# Designing a nanobody against an almond DUF4219 protein

The target is a DUF4219 domain-containing protein from Prunus dulcis.

Target sequence: MASEPGTAELRTPVFNGENYEFWSIRMKTILKSHGLWDLVENGFDVSDPKPGKEEEEGSKVAEVEKSTMAEILMKDARALGLIQSAVSDQIFPKILNEETSKGAWDILKQEFRGDK

Starting nanobody, numbered sequentially along the chain: QVQLVESGGGLVQAGGSLRLSCAVSGRTSGVKVTGWFRQAPGKEREFVATINWLVDITLYADSVKGRFTISRDTAKNMVFLQMNSLKIEDTALYYCAVLGPGSVLLRVSPEDYDYWGQGTQVTVSS

Modelled complex:
Amino acid sequence: MASEPGTAELRTPVFNGENYEFWSIRMKTILKSHGLWDLVENGFDVSDPKPGKEEEEGSKVAEVEKSTMAEILMKDARALGLIQSAVSDQIFPKILNEETSKGAWDILKQEFRGDK
Amino acid sequence: QVQLVESGGGLVQAGGSLRLSCAVSGRTSGVKVTGWFRQAPGKEREFVATINWLVDITLYADSVKGRFTISRDTAKNMVFLQMNSLKIEDTALYYCAVLGPGSVLLRVSPEDYDYWGQGTQVTVSS
């Protein structure tokens, strides 16, 4: 769910394809203020720690891993929602298939970062 | 490269407390998991506690649960181990370690960790 921070004083920097550099700086600041920028910048890696090994002793670790994954996915969905709400309807199709905040961010950066 | 420096070790009487610190520096972007390990003389390095910086989820070895608390200060890139009710059996060289950037799942095996500090000695006397 793409929810807005704050309810009455919404001032979203909406990217319409112009002035990417200004938009990206403002958006990065917003993401930092939510503690989300590291996740957007660096992504997350959930590689299988023991490929091919099926040890049954580790149910406590497995429960912690499941809880960790759930919380990271929720946090990433918040970041993705913020990015999605910060682009115009003309831009949104470029990121509509991205399931991670890093994926969406990187598409916009790669396509629009022209140093102008 | 990531550099880790432990501090806060020392000599303490049984029942006492110590707080260990681990300063993480260098290319720290994306580092999300820190663990504490310890090695007593003649023993292999063993897991003590681990924490995910991103979601504040922790895991403790059974031998320290309820006595030790791992915590972090993200602004300072520091991780702490508060050790209370110390026992003679807690005497060891204590290490902090981190997983490489991007790794988010907690690990309890020393061989899973990519970067290590030099260790700080904790000695518990009767």

All structures and binding effects here are computed rather than measured, so they may be mistaken.

## 1. L105V

The binder's Leu105, in CDR3, packs against target Glu65 and Thr68. What happens with valine?

Result: Predicted affinity decreases, and no reliable pose emerges. The shorter side chain may not reach this helical surface.

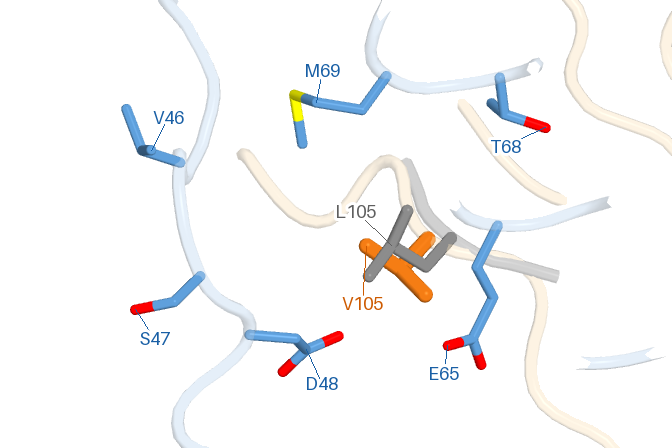
L105V near target Glu65 and Thr68, with the old side chain gray, the new one orange and target residues blue. Only one of the repeated predictions is pictured each time, with dashes for its possible hydrogen bonds; the text goes by what most predictions agree on, which may be fewer bonds.

## 2. V55T, L105F, R107G

In the starting binder, CDR2's Val55 touches target Glu71 and Ile72, and Leu105 touches Glu65 and Thr68. CDR3's Arg107 rests on target Pro49 and forms a salt bridge with Glu65. How does changing all three go?

Result: Predicted affinity falls, again without a trustworthy pose. Glycine cannot make the salt bridge, a plausible cost, but no substitution is isolated.

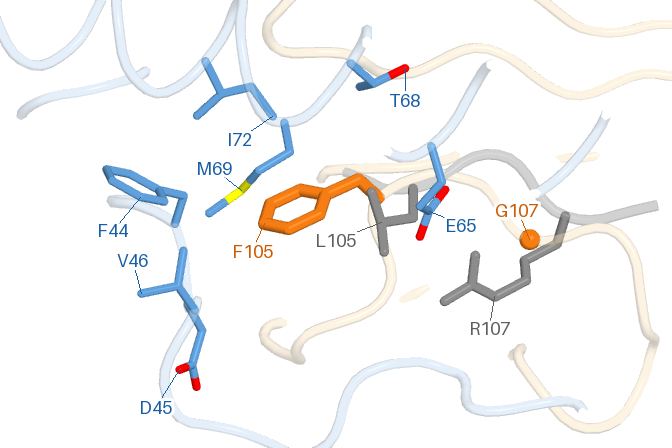
L105F and R107G near target Phe44, Glu65, Thr68 and Met69.

## 3. G102R

CDR3's Gly102 makes a backbone-to-backbone hydrogen bond with target Asp45. What does adding an arginine side chain do?

Result: Predicted affinity is about the same, so the starting design remains the running best. Arg102 keeps that bond, packs against target Phe44 and hydrogen-bonds to its backbone, without evident benefit.

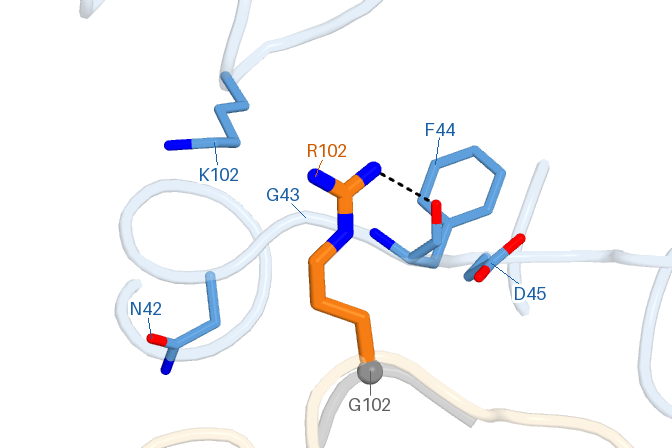
G102R beside target Asn42, Gly43, Phe44 and Asp45.

## 4. R107V

What if the binder's Arg107, with its contacts to target Pro49 and Glu65, becomes valine?

Result: Predicted affinity decreases, and the model cannot place the binder with confidence. This position probably needs arginine's reach and positive charge.

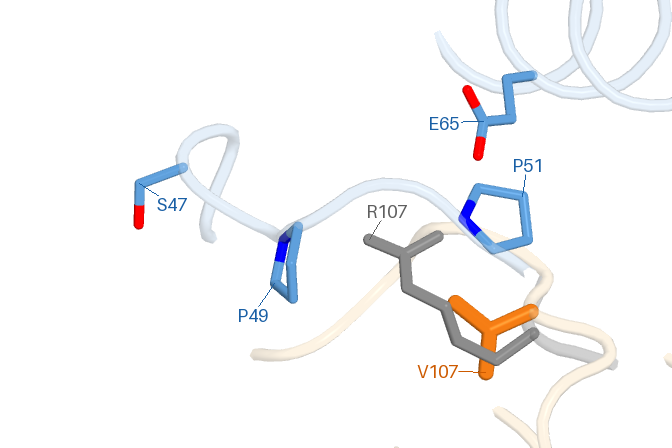
R107V near target Pro49, Pro51 and Glu65.

## 5. K32F

CDR1's Lys32 forms a salt bridge with target Asp38. How does an aromatic ring compare?

Result: Predicted affinity increases, making this the running best. Phe32 packs against Asp38. An exposed salt bridge often earns little because water competes for both charges, so covering the surface may be worth more.

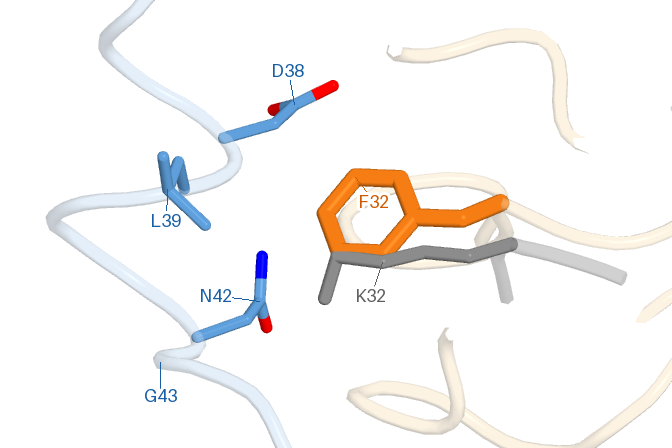
K32F beside target Asp38, Leu39 and Asn42.

## 6. S29N, G30R, L54M

CDR1's Ser29 now hydrogen-bonds to target Asp38, Glu41 and Asn42, while Gly30 grazes Asp38 and Asn42. CDR2's Leu54 packs against target Ile72 and bonds through its backbone to Lys75. What follows when all three change?

Result: Predicted affinity decreases sharply. Asn29 has no stable contact, and Arg30 only brushes target Asn42 and Asp45. Met54 touches Leu39 and Ile72 but loses the Lys75 bond, and the binder's Gly102 loses its bond to Asp45. The missing hydrogen bonds probably matter, though no one substitution can be blamed.

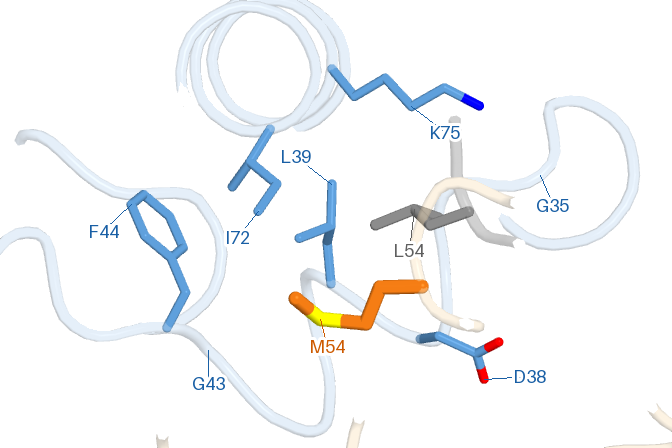
L54M among target Leu39, Phe44, Ile72 and Lys75.

## 7. G102R

The binder's Gly102 still pairs with the backbone of target Asp45. How does arginine fare with Phe32 present?

Result: This time predicted affinity increases, and the variant becomes the running best. Arg102 keeps the backbone bond, packs along target Gly43 to Asp45 and hydrogen-bonds to the Asn42 backbone, while Arg107 leaves Pro49. Arg102 also forms a salt bridge with Asp45, absent in variant 3, which may explain the difference.

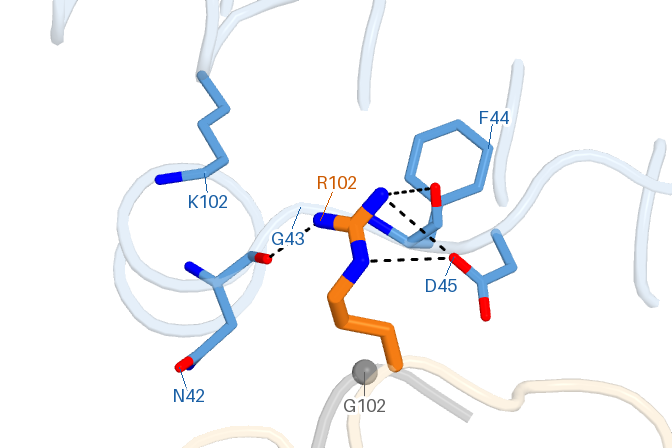
G102R against target Asn42, Gly43, Phe44 and Asp45.

## 8. S29F

In the running best, Ser29 hydrogen-bonds to target Asn42. What does phenylalanine do here?

Result: There is a decrease in predicted affinity. The ring hardly meets Asn42 and cannot replace the hydroxyl's bond, suggesting that this polar edge suits serine.

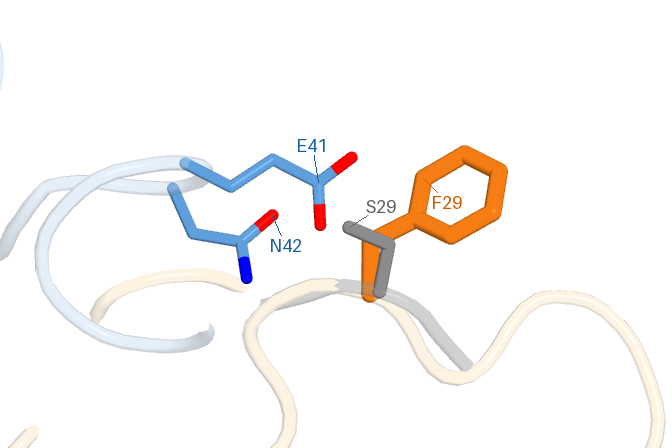
S29F near target Glu41 and Asn42.

## 9. G30K

The binder's Gly30 bonds through its backbone to target Asn42. What about lysine, with acidic Asp38 nearby?

Result: Predicted affinity decreases. Lys30 packs against target Asp38 and forms a salt bridge, but the Asn42 bond disappears. So do the binder's Arg102 bridge to Asp45 and Leu105 contact with Thr68. A long side chain here may shift the binder, costing more than it adds.

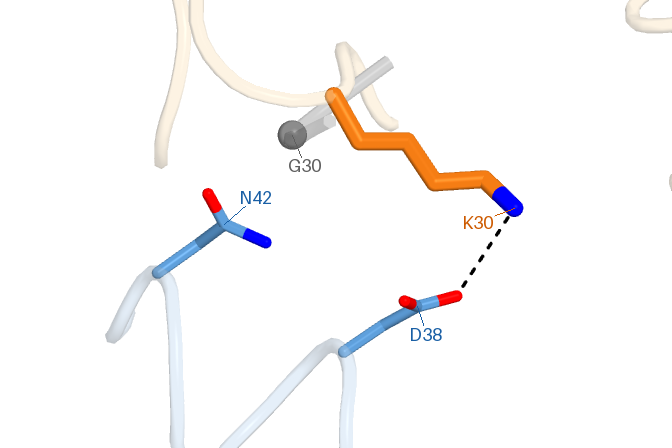
G30K beside target Asp38 and Asn42.

## 10. S103R

CDR3's Ser103 has no lasting contact with the target. What does arginine change?

Result: Predicted affinity rises, and S103R joins the running best. Arg103 forms a salt bridge with target Asp48, packs against Pro49 and Lys50, and bonds to the Lys50 backbone. The binder's Arg107 also pairs with Asp48, and its Asp114 with Lys50. This network apparently outweighs having Arg103 near the positive Lys50 and losing Arg102's bond to Asn42.

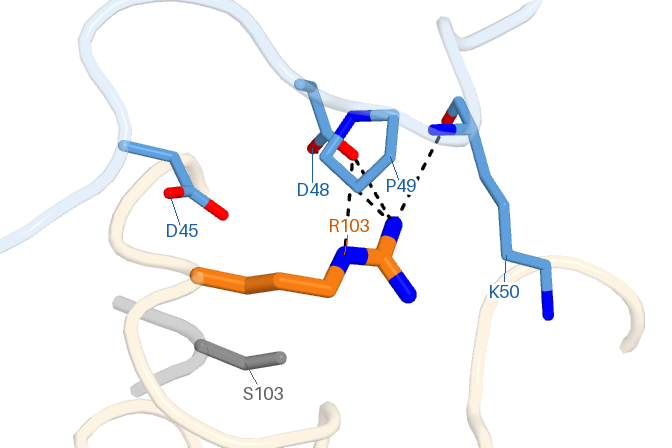
S103R beside target Asp48, Pro49 and Lys50.

## 11. L105F

The binder's Leu105 now touches only target Glu65. How does phenylalanine do by itself?

Result: Predicted affinity is essentially unchanged, and leucine stays. Phe105 contacts target Asp48, Glu65, Thr68 and Met69, while binder Arg107 gains Pro51 and Val108 gains Glu57. However, Arg103 and Asp114 lose their hold on target Lys50, so gains and losses may cancel.

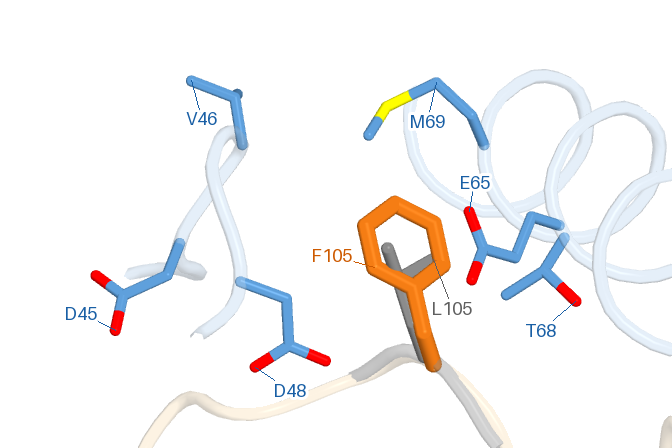
L105F among target Asp48, Glu65, Thr68 and Met69.

## 12. S109Y

CDR3's Ser109 just skims target Lys53. What comes of tyrosine?

Result: Predicted affinity holds about level, and serine is retained. Tyr109 packs against Lys53, but contact with a flexible surface lysine is probably worth little.

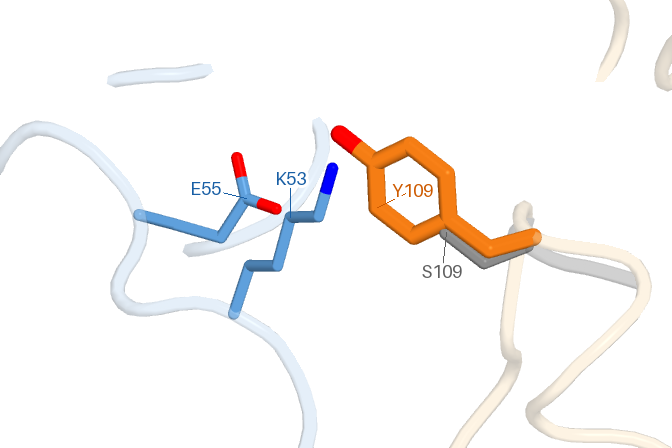
S109Y near target Lys53 and Glu55.

## 13. W53L, L105F, D112S

CDR2's Trp53 makes no persistent target contact, Leu105 touches target Glu65, and CDR3's Asp112 lightly meets target Lys50, Pro51 and Gly52. What do these substitutions do together?

Result: Predicted affinity increases, and all three enter the running best. Leu53 also makes no steady contact. Phe105 packs against target Val46, Ser47, Glu65 and Met69, and Ser112 bonds to the Gly52 backbone. The binder's Val108 and Ser109 engage target Glu54, and Ser29 bonds to Asp38. L105F alone was neutral, so the gain presumably needs one or both of its companions.

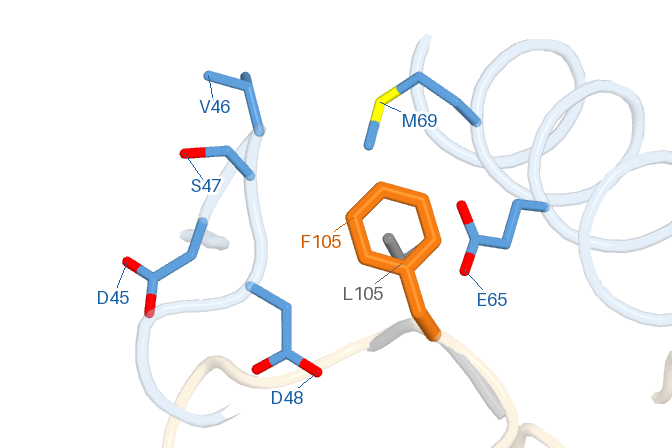
L105F among target Val46, Ser47, Glu65 and Met69.

## 14. N52S, R102V, R107N

CDR2's Asn52 brushes target Thr68 and Ile72. The binder's Arg102 lies along target Asn42 to Phe44 and pairs with Asp45, while Arg107 bridges to Asp48 and Glu65. How do smaller, neutral residues compare?

Result: Predicted affinity goes down. Ser52 and Asn107 have no stable contacts. Val102 keeps the packing and backbone bond but not the salt bridge, and Arg103 loosens from target Pro49 and Lys50. Despite new packing elsewhere, the lost charge pairs are the likely cost, though their shares are unknown.

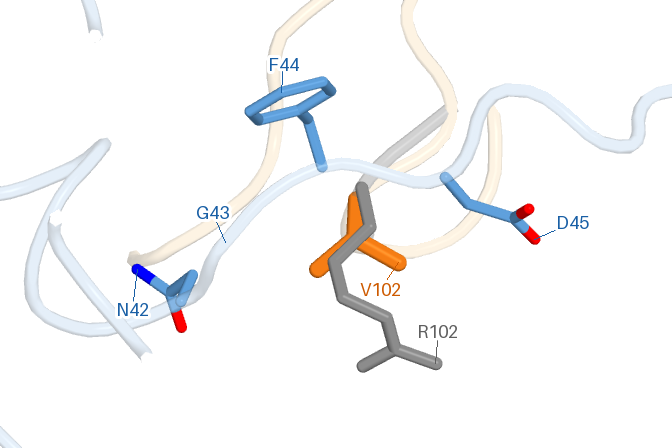
R102V along target Asn42, Gly43, Phe44 and Asp45.

## 15. V55I, R103H, F105K

The binder's Val55 touches target Glu71 and Ile72, Arg103 holds Asp48 to Lys50, and Phe105 covers Val46, Ser47, Glu65 and Met69. What is the effect of replacing them?

Result: Predicted affinity decreases. Ile55 adds target Thr68, but His103 keeps only Pro49 and Lys105 only Met69, and Arg107 stops packing against Asp48. The weakened CDR3 contacts probably dominate, although the substitutions cannot be separated.

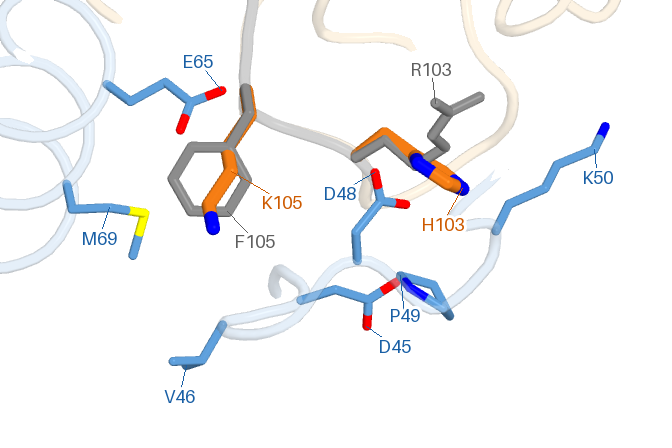
F105K and R103H near target Asp48, Pro49, Glu65 and Met69.

## 16. L54F, V104P, R107H

The binder's Leu54 touches target Leu39 and Ile72 and bonds to Lys75. CDR3's Val104 rests on Ile72, and Arg107 pairs with Asp48 and Glu65. How does this combination fare?

Result: The variant's predicted affinity decreases. Phe54 trades the Lys75 bond for packing, and Pro104 still touches Ile72. His107 hydrogen-bonds to Asp48 and touches Lys50 but makes neither salt bridge, while binder Gly30 and Phe32 leave target Asp38. Losing Arg107 is a plausible cause, given variant 4, but is not isolated here.

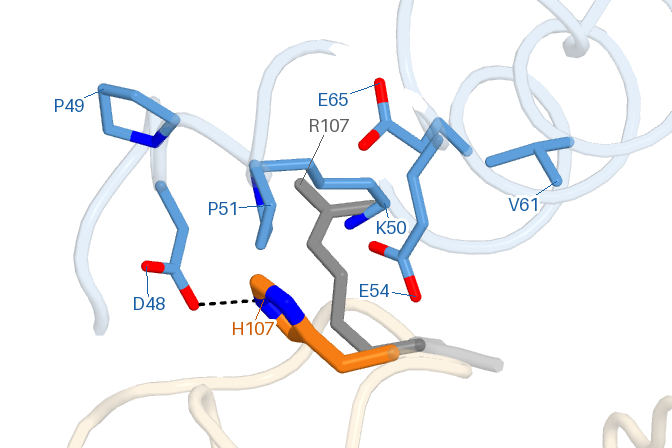
R107H near target Asp48, Lys50 and Glu65.

## What this target wants from a binder

The overall best is variant 13, carrying K32F, W53L, G102R, S103R, L105F and D112S. Its predicted affinity is far above the starting design's, and its interface is modelled with confidence.

Final sequence: QVQLVESGGGLVQAGGSLRLSCAVSGRTSGVFVTGWFRQAPGKEREFVATINLLVDITLYADSVKGRFTISRDTAKNMVFLQMNSLKIEDTALYYCAVLGPRRVFLRVSPESYDYWGQGTQVTVSS

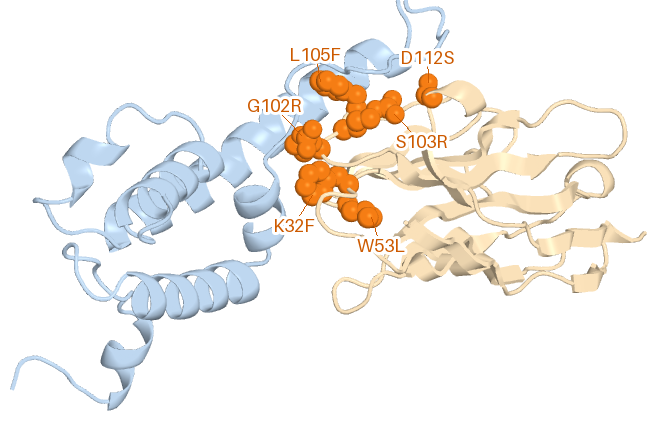
The final complex, with the target pale blue, the binder pale orange and side chains that differ from the start as orange spheres.

The predictions favor CDR3 arginines at 102, 103 and 107, facing the target's acidic Asp45, Asp48 and Glu65. Every variant that replaces Arg107 fares worse. Binder position 105 suits a sizeable hydrophobic residue, leucine or phenylalanine. The best design also keeps Leu54, Val55 and Val104 around target Ile72, with Ser112 and Asp114 meeting target Gly52 and Lys50.

In CDR1, the predictions favor small Ser29 and Gly30 for hydrogen bonding near target Asp38 and Asn42, and an aromatic ring at 32. They argue against bulk at 29 or 30, valine at 105, and adding positive charge merely because an acid is near: lysine at 30 or 32 forms a salt bridge yet has lower predicted affinity than glycine or phenylalanine, respectively.